# Fitting a nanobody to a SpoVT-AbrB domain protein

The binder covers a mostly helical surface on a SpoVT-AbrB domain-containing protein from Spirochaetota, where greasy side chains lie beside a polar loop. All structures and outcomes here are computed, not measured.

Target: MELSIIEIGNSKGIRIPKPILEQCNIKDNVTLSVENNSIVIKPIEKRGFSNTFENIPNMSDLDIQLMLRNVDITTLAISLAGANEDIKNKIFKNLSRNAYEMIVQRVKNIEENDAKNILIEMNRAKLLKVMD

Starting nanobody: QVQLAESGGGLVQAGGSLRLSCAASGRISEINVMGWFRQAPGKERDFVAGINLDDGSPYYADSVKGRFTITRDNYKNTLYLQMDSLKPEDTAVYYCKGFNEENYNDPEFNVWGQGTLVTVSS

Backbone model:
């Protein structure tokens, strides 16, 4: 199948036929990437796949760094209290030395707090919301 | 200072329901998280349910999900815990707690109620 390029302001587009969109389960939004000089268009993955705290070790380092730029250090530290080592290690490898040192001490303090359970749940929800 | 007063405890049969209240008074604007904790005889105080007062988001311990509902009345500054499908294991002294999430280690911004006893008979 051949498609024509369409001018859209300063960029270009293509009109994707409805049967192809249905075959690929593409609805409103897509991801776009480049592989081997080809443009790859994929449906948006379900939010639950990429948007759970337990999925953090499976995220790319780039996605982690984007998340970390948009969250304050207190939210991050509280979220890590009681987390598995693979979650902690994924986050820590993407932190500056100064941020790492500040967070390690704050994590210890939260684990000793009598309200830790609700604090942890609230801050993990805040952390995940940053990726929206 | 914030003061918390729990009420609504009592004796109930297994499978029954009970509604706890926690009235907050004083400098209430200094707390933005409230919750319920419980302590069974010989055990440490356990988290039950909590609520973020800023956005109303509730949080529950796994042992009470689907059975307990936390709500609030902003007019009365009162926190509620609706407890349904009660089990003997729910027998405990229930405590209300209020704190500020940004000052969670500061005693001035942390307050407990006196507790209310809930007894669930088989």
């Amino acid at each position: 199948m051949e498609l024509s390029i369409i001018e859209i302001g300063n960029s270009k587009g293509i009109r994707i036929p409805k049967p192809i969109l249905e075959q690929c389960n593409i609805k409103d939004n897509v991801t776009l990437s480049v592989e081997n000089n080809s443009i790859v268009i994929k449906p948006i993955e379900k939010r639950g796949f990429s948007n759970t705290f337990e999925n953090i070790p499976n995220m790319s380092d780039l996605d982690i760094q984007l998340m970390l730029r948009n969250v304050d250090i207190t939210t991050l530290a509280i979220s890590l209290a009681g987390a598995n080592e693979d979650i902690k290690n994924k986050i820590f490898k993407n932190l500056s030395r100064n941020a790492y040192e500040m967070i390690v001490q704050r994590v210890k303090n939260i684990e000793e707090n009598d309200a830790k359970n609700i604090l942890i749940e609230m801050n993990r929800a805040k952390l995940l919301k940053v990726m929206d | 200072q914030v003061q918390l007063a729990e009420s609504g405890g009592g004796l109930v049969q297994a499978g029954g329901s009970l509604r706890l209240s926690c009235a907050a008074s004083g400098r209430i604007s200094e707390i933005n998280v409230m919750g319920w904790f419980r302590q069974a005889p010989g055990k440490e105080r356990d988290f039950v349910a909590g609520i973020n007062l800023d956005d109303g988001s509730p949080y529950y311990a796994d042992s009470v999900k689907g059975r307990f509902t936390i709500t609030r009345d902003n007019y009365k500054n009162t926190l509620y815990l609706q407890m349904d499908s009660l089990k003997p294991e729910d027998t405990a002294v229930y405590y209300c707690k209020g704190f500020n999430e940004e000052n969670y280690n500061d005693p001035e911004f942390n307050v407990w109620g006196q507790g209310t006893l809930v007894t669930v008979s088989s």

Numbering is sequential along each chain, not by antibody convention. Initially, the nanobody's V33, F47, Y59, F99 and Y104 lie against the target, and its K97 pairs with target D114. Every mutation is in the nanobody, applied to the current lead.

## 1. F99N, E101S

In CDR3, F99 rests on target A115, I118 and L119, while E101 touches target M122 and pairs with K126. What do two smaller, polar residues do?

Result: The variant ranks higher and becomes the current lead. N99 hydrogen-bonds to target D114 and the I118 backbone, and S101 touches target L119. The binder shifts, bringing framework F37, E44 and R45 onto target K116. These polar contacts probably outweigh the lost packing and K126 salt bridge.

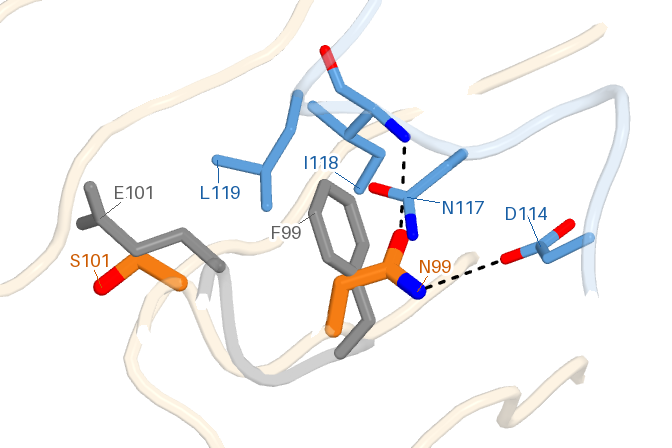
F99N and E101S (old side chains gray, new orange) overlaid beside target D114, N117, I118 and L119 (blue). Dashes in these pictures mark polar contacts in a single prediction; a bond that most other predictions lack is treated as absent in the text.

## 2. N52K, Y59K, N99Y

CDR2's N52 grazes target M122, Y59 covers target M122 and A125, and N99 bonds to target D114 and I118. How do two lysines and a tyrosine fare?

Result: Predicted binding is far worse, with no reliable placement. Losing N99's bonds may contribute, as may charge beside a greasy surface.

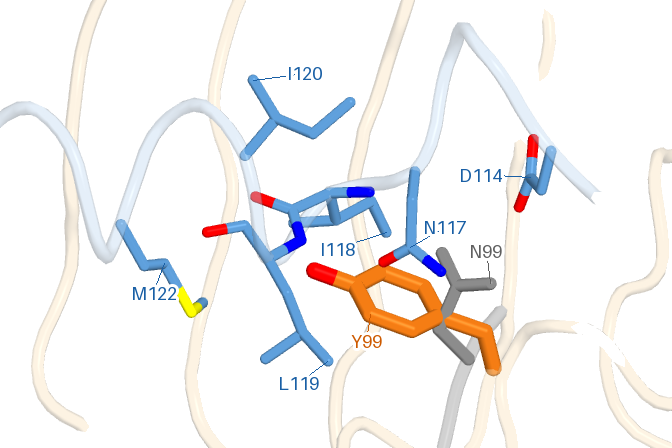
N99Y overlaid near target D114, N117, I118 and L119.

## 3. G35V, S101I, N105D

G35 skims target I118, S101 touches target L119, and N105 makes a backbone hydrogen bond with target N113. What follows from adding bulk and an acid?

Result: The design ranks far lower, its position uncertain. Valine may crowd I118, but any of the mutations could be responsible.

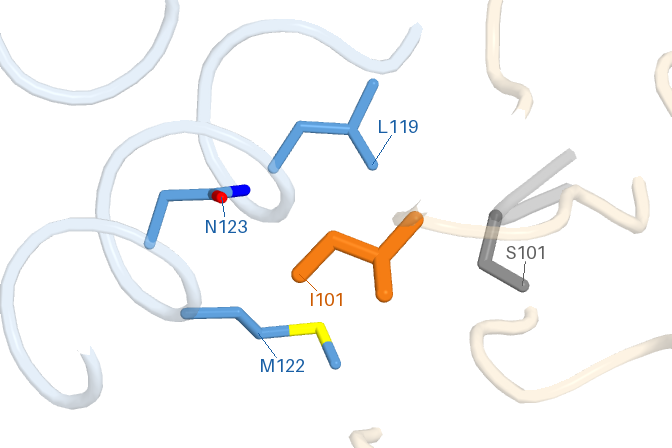
S101I beside target L119, M122 and N123.

## 4. N110S

The binder's N110 bonds to the target's N113 backbone and leans on D114. What changes with serine?

Result: This ranks higher and is carried forward. S110 hydrogen-bonds to target D114, although Y104 loses a backbone bond to target N113. A short hydroxyl seems well placed for that carboxylate.

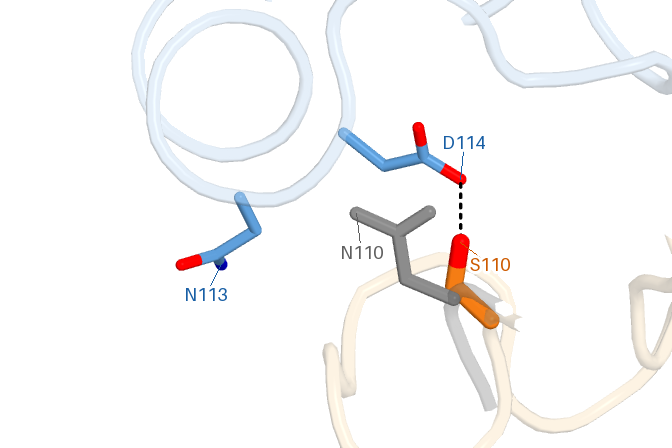
N110S beside target N113 and D114.

## 5. V33M, M34N, N99I

In CDR1, V33 sits against target I118 and M122, and M34 brushes I118. N99 bonds to target D114 and I118. How does reshaping all three turn out?

Result: It is predicted to bind far worse, without a dependable pose. Isoleucine cannot supply asparagine's side-chain hydrogen bonds, though the CDR1 mutations may also matter.

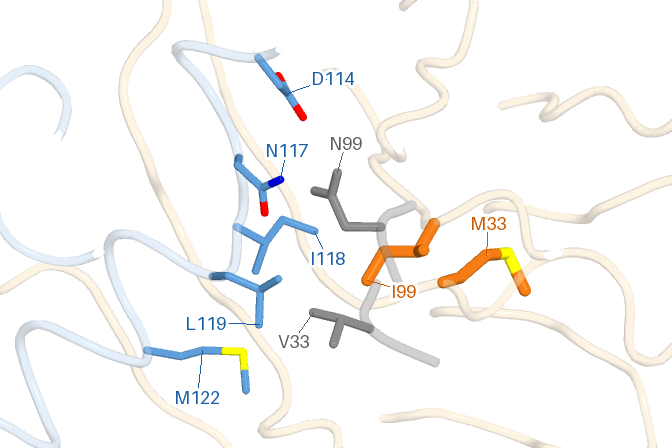
N99I and V33M overlaid near target D114, I118, L119 and M122.

## 6. N99M, S110R

N99 and S110 both hydrogen-bond to target D114. What happens with methionine and arginine there?

Result: The pair ranks far lower. M99 settles on target A115 and L119, while R110 reaches the target's E112 backbone. Neither bonds to D114, and the shifted framework releases target K116, which together plausibly explains the drop.

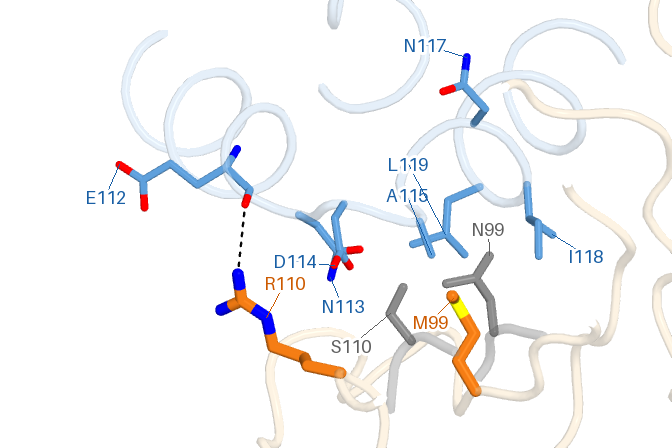
N99M and S110R with target E112, D114, A115 and L119.

## 7. G35W

G35 has only glancing contact with target I118. What does tryptophan do here?

Result: Predicted binding falls sharply, and no trustworthy pose emerges. Together with the valine variant, this suggests little room for a side chain.

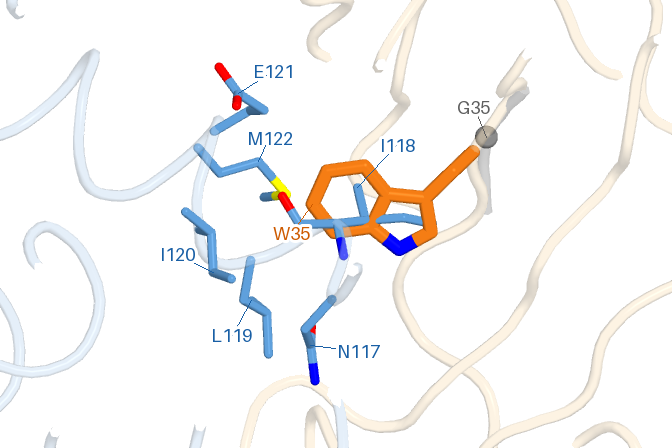
G35W overlaid near target N117, I118 and M122.

## 8. V33W, N52L, S110H

V33 contacts target I118 and M122, N52 grazes M122, and S110 bonds to target D114. How are these replacements received?

Result: They rank far lower, leaving the pose unresolved. Like methionine, tryptophan may be too large at position 33, but neither is tested alone.

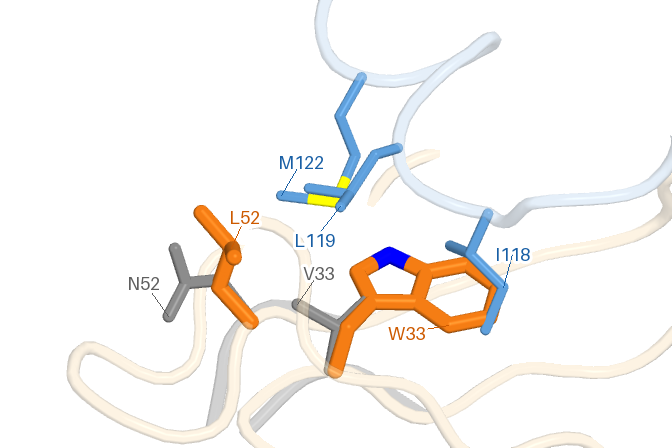
V33W and N52L overlaid near target I118, L119 and M122.

## 9. Y59F, Y104S

Y59 lies over target M122 and A125, while Y104 nestles among target T74, I78, I110 and L119. What comes of removing one hydroxyl and one ring?

Result: The variant is predicted to bind worse. F59 touches target I118, E121 and M122. S104 keeps a backbone bond to target N117 but loses the ring's hydrophobic packing, the likelier cost.

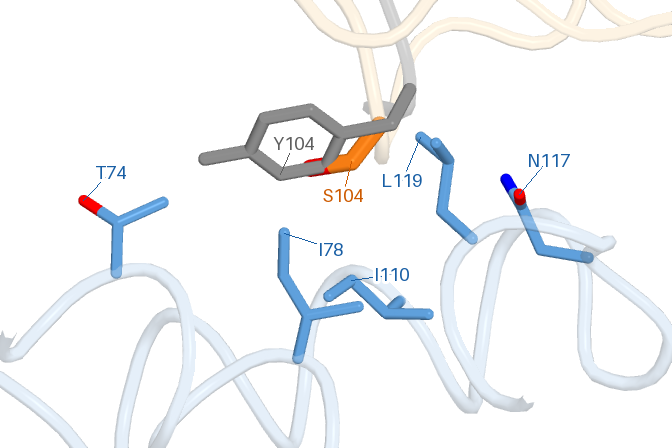
Y104S with target T74, I78, I110, N117 and L119.

## 10. E108D

E108, in CDR3, makes no lasting contact with the target. Does a shorter acid matter?

Result: The ranking is essentially unchanged, and the current lead keeps E108. D108 also stays clear of the target.

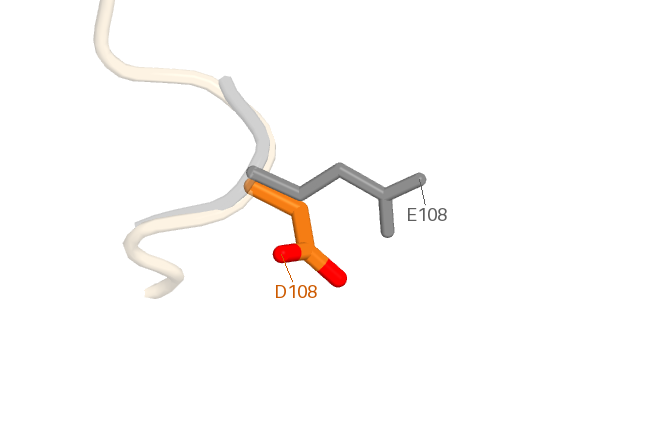
E108D, with no target residue close enough to draw.

## 11. G50D, Y59D, Y104L

G50 skims target I118, Y59 covers target M122 and A125, and Y104 fills the target patch around I78. What is the effect of two acids and a leucine?

Result: This ranks far lower and cannot be placed with confidence. Aspartates probably suit the greasy helix poorly, and leucine may not replace the ring.

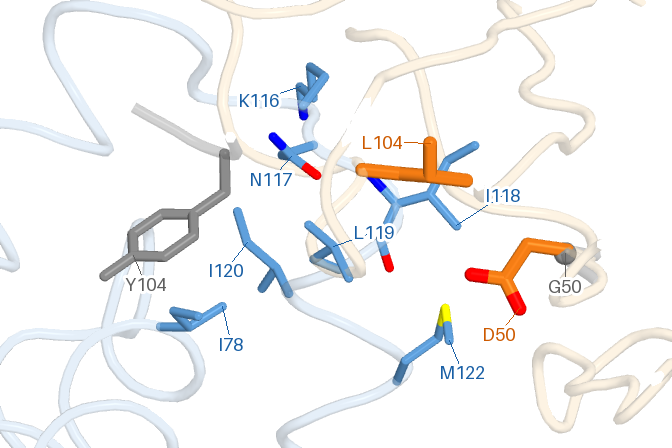
Y104L and G50D overlaid near target I78, I118, L119 and M122.

## 12. I28T, Y59T, N103Y

I28 and N103 make no consistent target contact, while Y59 rests on target M122 and A125. Where do these mutations leave the design?

Result: It ranks higher and takes over as the current lead. T59 retains target M122, and N99 adds packing against target I118. T28 and Y103 remain off the interface, and the contacts do not clearly explain the gain.

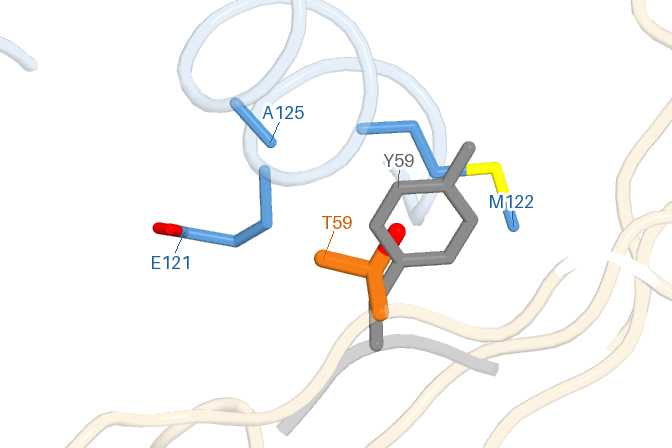
Y59T beside target E121, M122 and A125.

## 13. N99F

N99 touches target N117 and I118, bonding to D114 and the I118 backbone. What does the original phenylalanine do in this setting?

Result: Alone, it is predicted to bind far worse. F99 returns to target A115 and L119, the hydrogen bonds vanish, and the framework slides off target K116. Asparagine therefore appears to hold the pose that lets the framework engage.

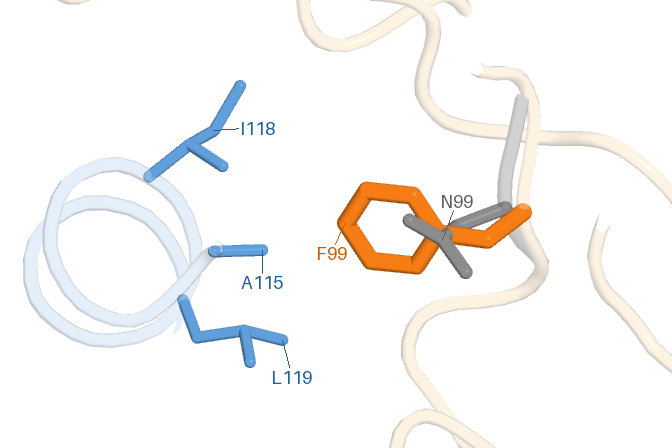
N99F overlaid beside target A115, I118 and L119.

## 14. G50Y, G98W, N99R

G50 lightly touches target I118 and M122, G98 grazes I118, and N99 bonds to target D114 and I118. How do three large side chains behave?

Result: The ranking drops steeply, with no credible pose. Crowding is likely, and arginine may be too long to reproduce N99's bonds.

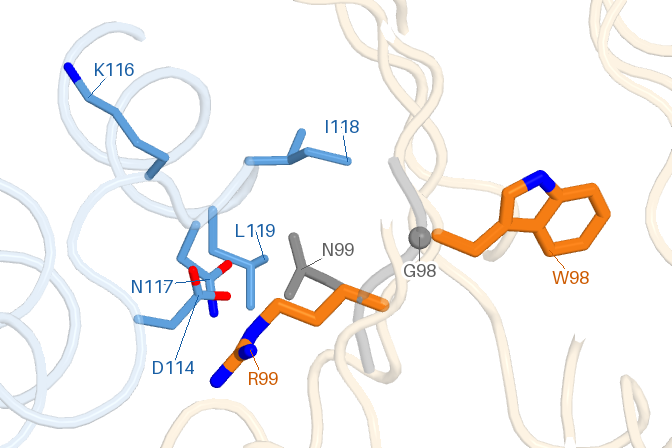
N99R and G98W overlaid near target D114, K116, N117 and I118.

## 15. G50S, G98N, P107L

G50 and G98 both skim target I118, and P107 rests against target N113. What about serine, asparagine and leucine?

Result: This ranks far lower, with no convincing placement. Even modest side chains may crowd the glycine sites, or losing proline may loosen CDR3.

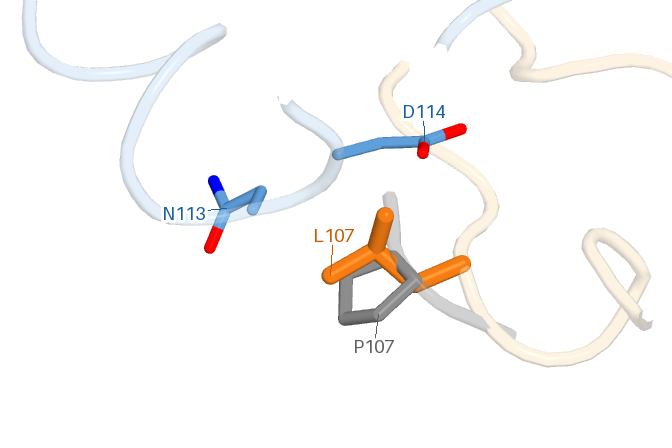
P107L overlaid near target N113 and D114.

## What this target wants

The best design, from trial 12, ranks far higher than the start and has a confidently predicted interface. It carries I28T, Y59T, F99N, E101S, N103Y and N110S.

Final nanobody: QVQLAESGGGLVQAGGSLRLSCAASGRTSEINVMGWFRQAPGKERDFVAGINLDDGSPTYADSVKGRFTITRDNYKNTLYLQMDSLKPEDTAVYYCKGNNSEYYNDPEFSVWGQGTLVTVSS

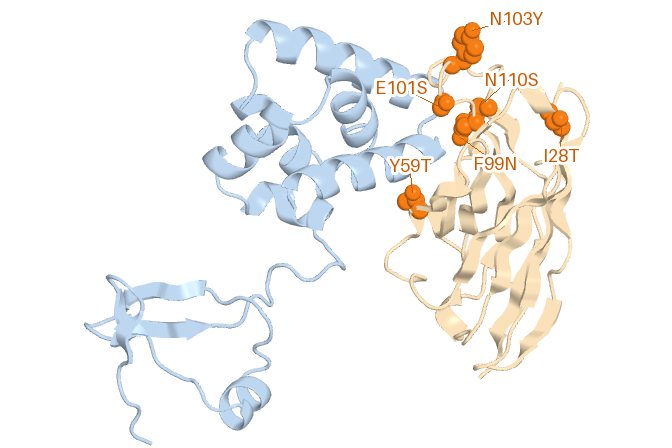
The final complex, target pale blue and binder pale orange, with mutated side chains as orange spheres.

The predictions favor polar partners for the target's loop. Target D114 takes a salt bridge from K97 and hydrogen bonds from N99 and S110, with asparagine at 99 the best-supported choice. Target K116 pairs with framework E44, bonds to the R45 backbone and lies against F37 and W112.

On the target's helices, the models favor compact V33 and T59 against M122, small S101 against L119, and aromatic Y104 among T74, I78, I110 and L119.

They argue against greasy or long residues at binder position 99, losing the ring at 104, charge at 59, and replacing the glycines at 35, 50 and 98 beside target I118. Among these warnings, only N99F and G35W rest on single mutations; the others are inferred from combinations.